# Fitting a minibinder to a helical face of FlbT

How can a small protein cover an oily patch while accommodating the charges around it? The target is the flagellar biosynthesis repressor FlbT from unclassified Syntrophaceae, possibly a single domain of it. Its largely helical site mixes aromatic and aliphatic side chains, which favor burial, with charged ones, which need water or a polar partner.

Target sequence: MALRIELKPRERFILGGAVVRNGDARSEWVLENNVPILRGKNIMSLEEADTPCKRMYFLIQLMYVEGGNLEGHQDTYWALVRDIVGAAPSLLDLIDAVNEQIVGGRYYEALKLTRKLINEEERLIRHADAGSGLSEHP

Starting binder, 84 residues: MRRKLSKEEVEEKFELFVKYLKSFGLGSAFMFLAVIAFLAALATGDLNILERFKEKYVARARRRGLSEEEARRIWDKVIEFAER

Structure prediction before any mutation:
Amino acid sequence: MALRIELKPRERFILGGAVVRNGDARSEWVLENNVPILRGKNIMSLEEADTPCKRMYFLIQLMYVEGGNLEGHQDTYWALVRDIVGAAPSLLDLIDAVNEQIVGGRYYEALKLTRKLINEEERLIRHADAGSGLSEHP
Amino acid sequence: MRRKLSKEEVEEKFELFVKYLKSFGLGSAFMFLAVIAFLAALATGDLNILERFKEKYVARARRRGLSEEEARRIWDKVIEFAER
């Protein structure tokens, strides 16, 4: 069954390993077979990946759009896991959950869980900043 | 009591561990669970992580066609390797 998608002007999506940006006009596309697709806010750019957990999201995104290419990225993935768990052991159970989805080939679910991981990372960073900024009474 | 390894020590021991796992002909599913737990244990110095993951690993291995006995035997070797 063909899937019809309607793209807004300048909308980005990832299709079968290609990063595509629509032109200045609306367009309609028909996808006639199953390929990895990622649209809108679920796409992370390299520039946005400025924390270890965001870099993990970006890497899983690459695995997904490359058709489930875990083996091509495994060394980088393991180095990220080592660094994140070493710095923040409380994140281990979430990382294990992400890893189980990747091993099962469920890359979109892995990306959703990695957003939770990013949220937890931001919470940890915010608490560290709050601790340093609470000295208002000498 | 276990001491945290340096970043260089973790990297060196990890490289040896990957070669060790490959010698068993393990599928990528096994390798990826074992690697996560192994890296976590070495990076934190908390080897109890490997015991925590044992039942998950065995369950996941059984779903992929390994016998329970073989899965437990392999995980015990992972623990032994981490303790060296």

Every structure and outcome here comes from computer prediction, with no laboratory measurement behind it. Each round makes substitutions in the incumbent, the best binder so far, and is judged against it.

## Round 1: L39V/T44S

In binder helix 2, L39 rests against target W78 and T44 against target P89. What does shortening both do?

Predicted binding is much stronger, and this design becomes the incumbent. V39 meets target R82 and V85, S44 still touches P89, and binder K22 gains a salt bridge to target D75. Smaller side chains may let the helices seat better, though neither substitution can be credited alone.

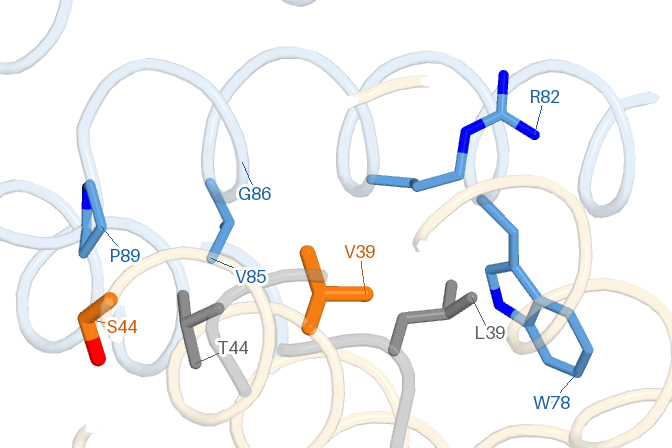
L39V/T44S beside target W78, R82, V85 and P89, with old side chains gray, new ones orange and target residues blue. Dashes in these pictures mark polar contacts in a single prediction; the discussion ignores those that don't recur across predictions.

## Round 2: K22I/R64Q

K22 in helix 1 pairs with target D75 and touches W78, while R64 in helix 3 pairs with target E100. What follows when both become neutral?

Predicted affinity falls sharply. No reliable bound arrangement emerges, so new contacts cannot be read. Neither replacement can form a salt bridge, a plausible cause.

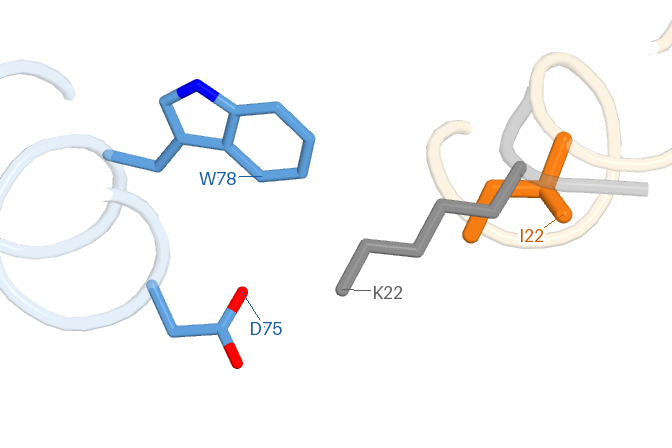
K22I with target D75 and W78.

## Round 3: S28Q/F53K

S28 in helix 2 hydrogen-bonds to target Q74, and F53 in helix 3 lies against target L92. How do glutamine and lysine compare?

The modelled interaction gets much weaker. Q28 keeps the bond and reaches target L70 and E71. K53 pairs with target D93 but leaves L92, and binder R52 loses its own bridge to D93. Giving up the ring's nonpolar contact may be the cost.

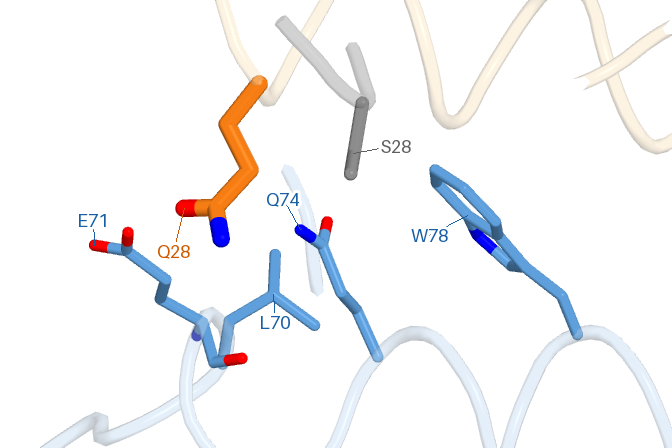
S28Q with target L70, E71, Q74 and W78.

## Round 4: F32W

F32 in helix 2 sits among target L70, Y77, W78, N99 and V103. How does a larger ring fare?

It is predicted to destabilize the complex greatly. W32 adds target I102 and a hydrogen bond to Q74, but binder S44 and R60 lose nonpolar contacts. The bulky indole may disturb the fit farther along the interface.

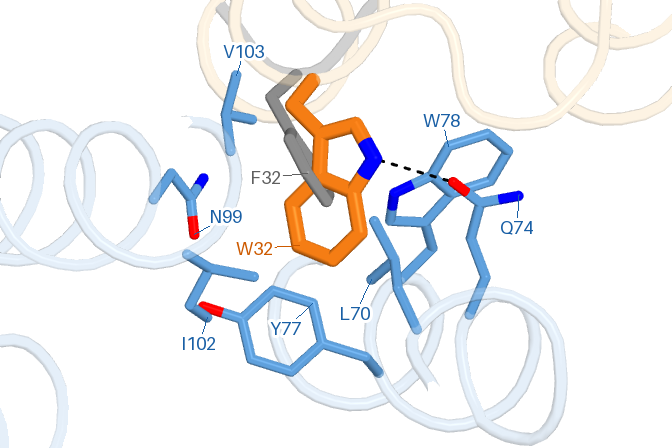
F32W among target L70, Q74, Y77, W78, N99, I102 and V103.

## Round 5: F14I

F14 in helix 1 touches target W78 and R82. What happens with isoleucine?

Predicted binding is far weaker. I14 has no lasting contact with the target, and binder I36 shifts partners. Hydrophobicity alone seems insufficient: the ring's reach and flat face probably suit tryptophan and arginine.

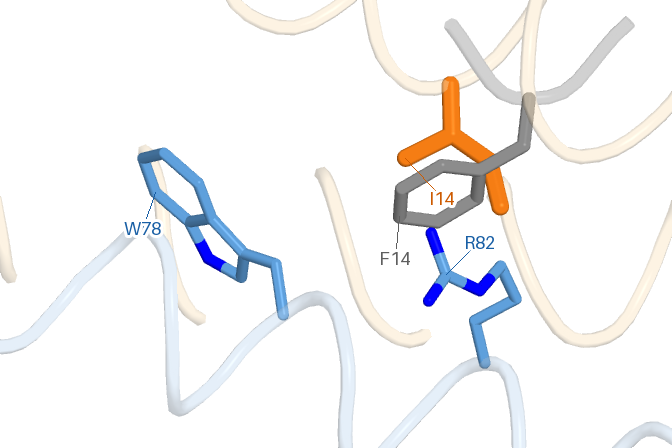
F14I with target W78 and R82.

## Round 6: F53Y

F53 leans on target L92. What does adding a hydroxyl do?

Predicted affinity rises, and Y53 joins V39 and S44 in the incumbent. The ring stays on L92, while the tyrosine also touches and hydrogen-bonds to target D93, whose bridge to binder R52 disappears. Tyrosine likely suits this border between oily and acidic surface by serving both.

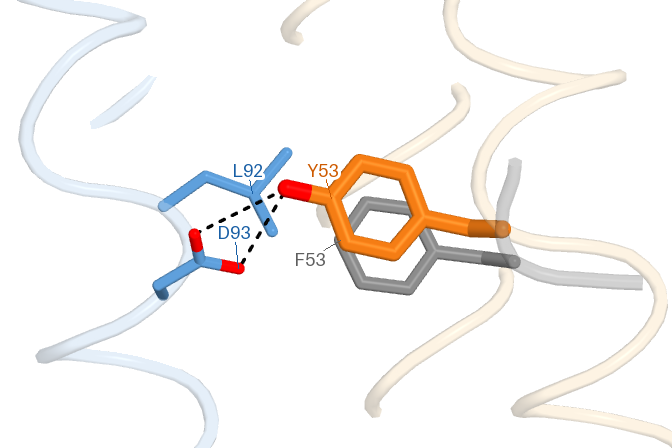
F53Y with target L92 and D93.

## Round 7: A29L/A43P

Two helix 2 alanines, A29 and A43, touch target V103 and G86 respectively. What comes of leucine and proline?

The modelled interaction weakens greatly. The binder shifts position, L29 only grazes V103, and P43 loses contact. Leucine may crowd a close approach, or proline, lacking a backbone amide hydrogen, may distort the helix.

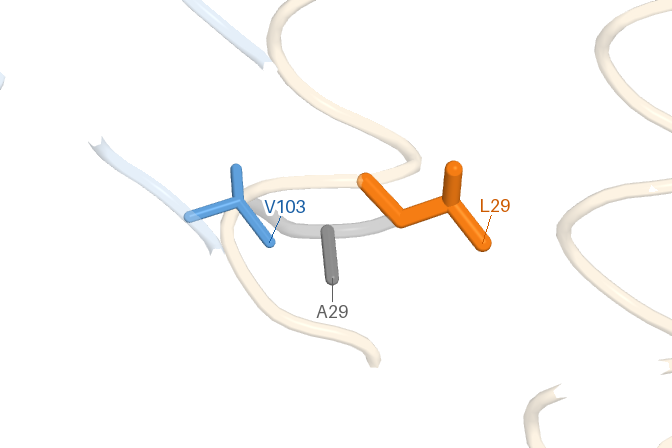
A29L with target V103.

## Round 8: E15D/F32A

E15 in helix 1 has no stable target partner, while F32 lies in the cluster around target Y77 and W78. What if both shrink?

Predicted affinity drops steeply. D15 gains a salt bridge to target R82, but A32 retains only target W78 and N99. The space left by the ring probably outweighs the new charge pair.

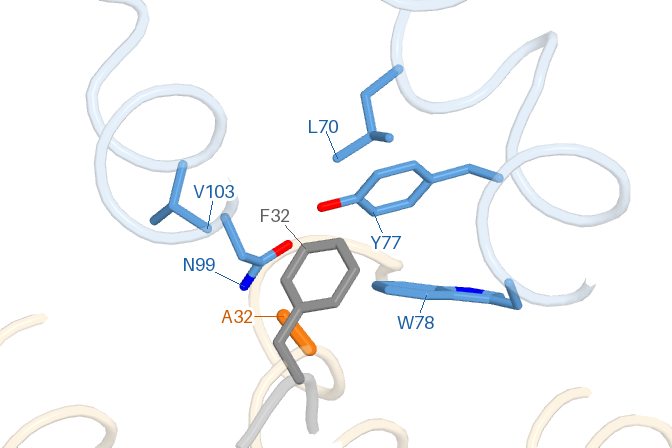
F32A with target L70, Y77, W78, N99 and V103.

## Round 9: S28D/F32V

S28 bonds to target Q74, one turn from where F32 meets target L70, Y77 and V103. How do aspartate and valine perform?

Predicted binding is weaker. D28 preserves the hydrogen bond, but V32, like alanine, reaches only target W78 and N99. An underfilled site is again the likely explanation, although the added charge may contribute.

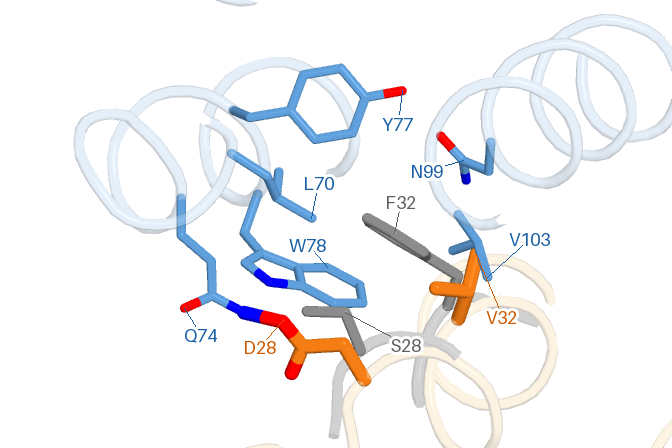
S28D/F32V with target L70, Q74, Y77, W78, N99 and V103.

## Round 10: K22N/V35W

K22 bridges to target D75, and V35 in helix 2 touches target W78. What results from asparagine and tryptophan?

The pair is predicted to destabilize the complex severely. N22 loses the bridge. W35 touches W78, but binder F14 and M31 no longer do. Crowding, lost charge pairing or both could be responsible.

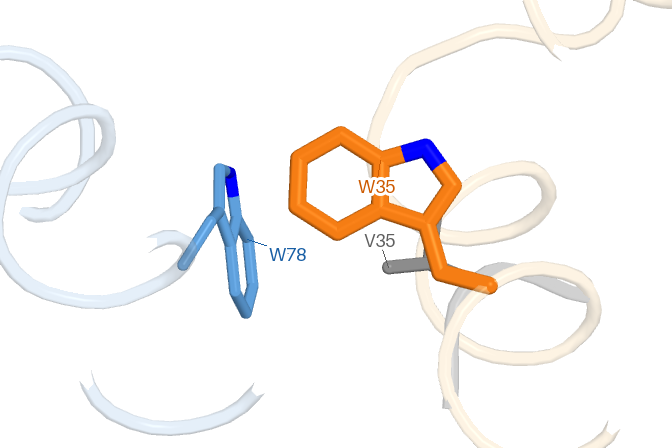
V35W with target W78.

## Round 11: F14A/A37E

F14 contacts target W78 and R82, and A37 in helix 2 just brushes target L92. What is the effect of removing the ring and adding an acid?

The modelled interaction gets far weaker. A14 reaches neither partner, and E37 lies near target D96, where like charges should repel. Round 5 suggests that losing the ring could suffice.

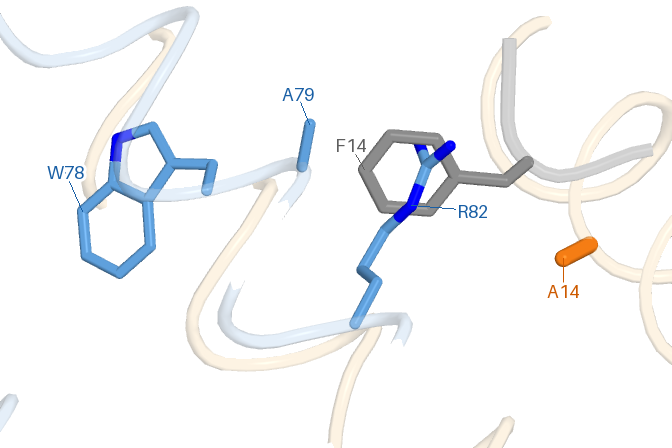
F14A with target W78, A79 and R82.

## Round 12: V35I/I36A

V35 touches target W78, and its neighbor I36 spans target V85, L92, I95 and D96. What happens when one grows and the other shrinks?

Predicted affinity is about unchanged, so the incumbent stays. A36 makes only glancing contacts, while I35 adds target V81 and binder F32 gains target Q74 and I102. These gains may offset the loss.

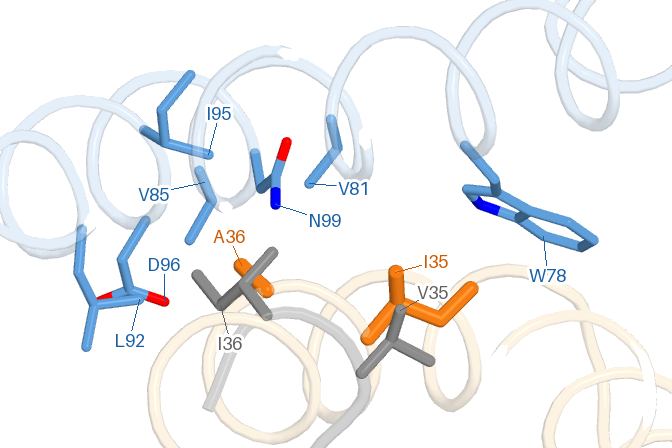
V35I/I36A with target W78, V81, V85, L92 and I95.

## Round 13: M31R

M31 in helix 2 lies against target W78. How does arginine compare?

Predicted binding weakens sharply. R31 still touches W78, so its contacts alone do not explain the result. Placing a charge in this nonpolar cluster may be costly.

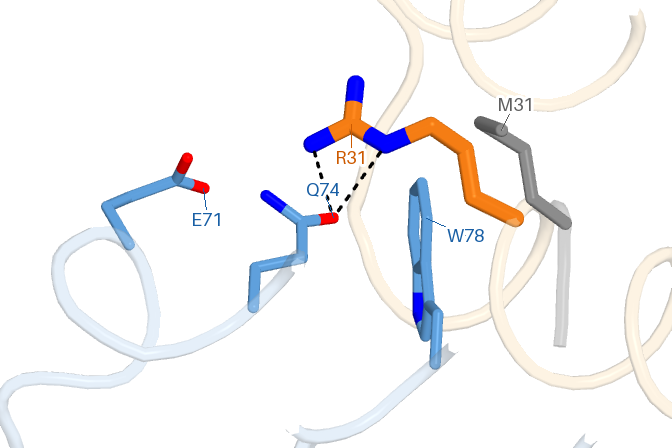
M31R with target E71, Q74 and W78.

## Round 14: A43M

A43 faces target G86. What does a long, flexible side chain do here?

Predicted affinity falls. M43 touches G86 without finding another partner, and binder Y53 loses some contact with target D93. Glycine lets a helix approach closely, which probably favors a small residue opposite.

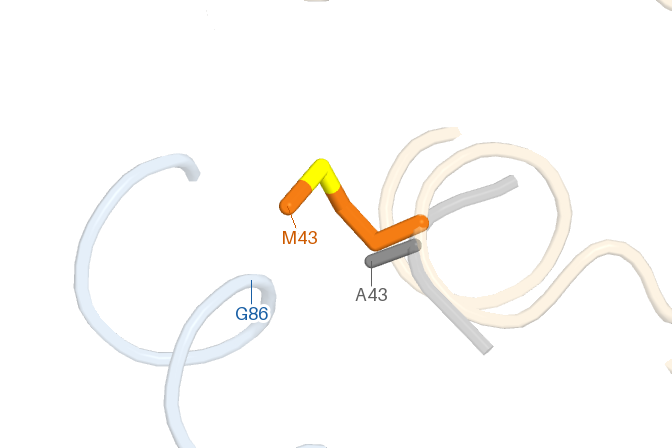
A43M with target G86.

## Round 15: R62V

R62 in helix 3 makes no persistent target contact. What follows from valine?

The modelled interaction is essentially the same, and the incumbent stands. V62 also stays clear of the target, which likely explains the indifference.

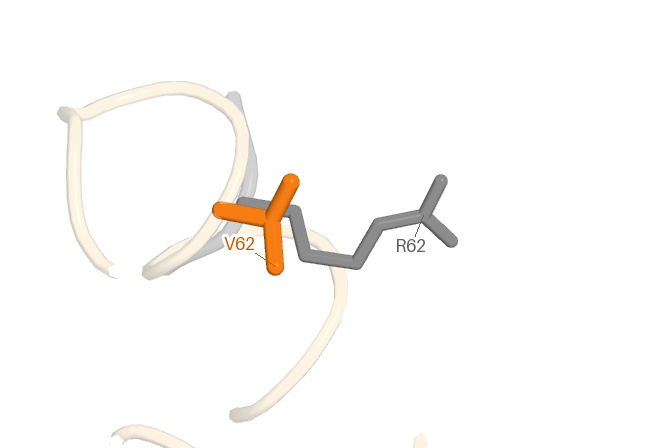
R62V, with no target residue close enough to draw.

## Round 16: S28I

S28 hydrogen-bonds to target Q74. What if it becomes nonpolar?

Predicted binding holds about level, and the incumbent remains. I28 trades the bond for contact with target L70, Q74 and W78. The bond appears replaceable, perhaps because the extra burial compensates.

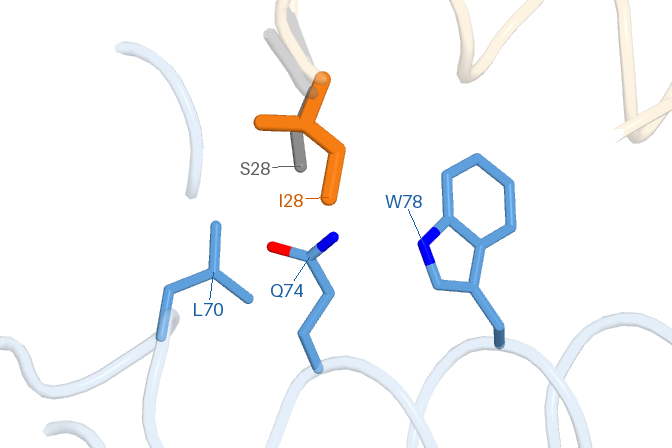
S28I with target L70, Q74 and W78.

## Round 17: Y53N

Y53 touches target L92 and bonds to D93. How does a smaller polar side chain fare?

It is predicted to destabilize the complex greatly. N53 holds neither partner, and binder I36 and A43 lose contacts too. Polarity apparently needs the ring's reach and surface to be useful here.

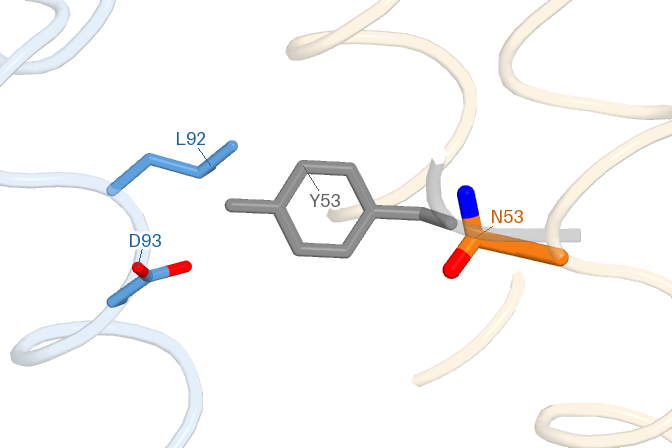
Y53N with target L92 and D93.

## What the predictions favor

The best design carries L39V/T44S/F53Y. Its modelled interface is confident, and its predicted binding is much stronger than the starting binder's.

Final binder: MRRKLSKEEVEEKFELFVKYLKSFGLGSAFMFLAVIAFVAALASGDLNILERYKEKYVARARRRGLSEEEARRIWDKVIEFAER

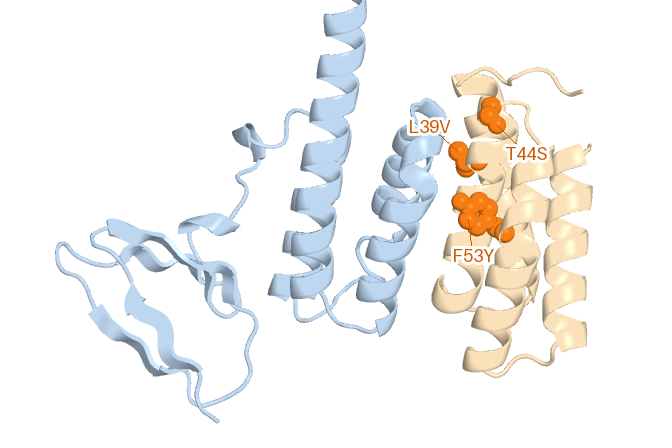
The final complex, with the target pale blue, the binder pale orange and side chains that differ from the start as orange spheres.

The predictions favor a closely sized nonpolar core. Binder position 32 prefers phenylalanine, among target L70, Y77, W78 and V103. Position 14 favors a ring against target W78 and R82, and position 53 a tyrosine spanning target L92 and D93. Binder M31, V35, I36 and V39 complete the core, with alanine preferred at 43 opposite target G86. V39 and S44 are supported only as a pair.

Around this core, binder K22 pairs with target D75, and binder K56, R60 and R64 with target D96 and E100. These charges look worth keeping, though none is tested alone. Position 28 tolerates isoleucine, 62 tolerates valine, and 36 can shrink when 35 grows slightly.

The predictions argue against removing the three rings, enlarging 32 or 43, and putting arginine at 31. With less certainty, they also disfavor bulk at 29, tryptophan at 35, proline at 43 and an acid near target D96.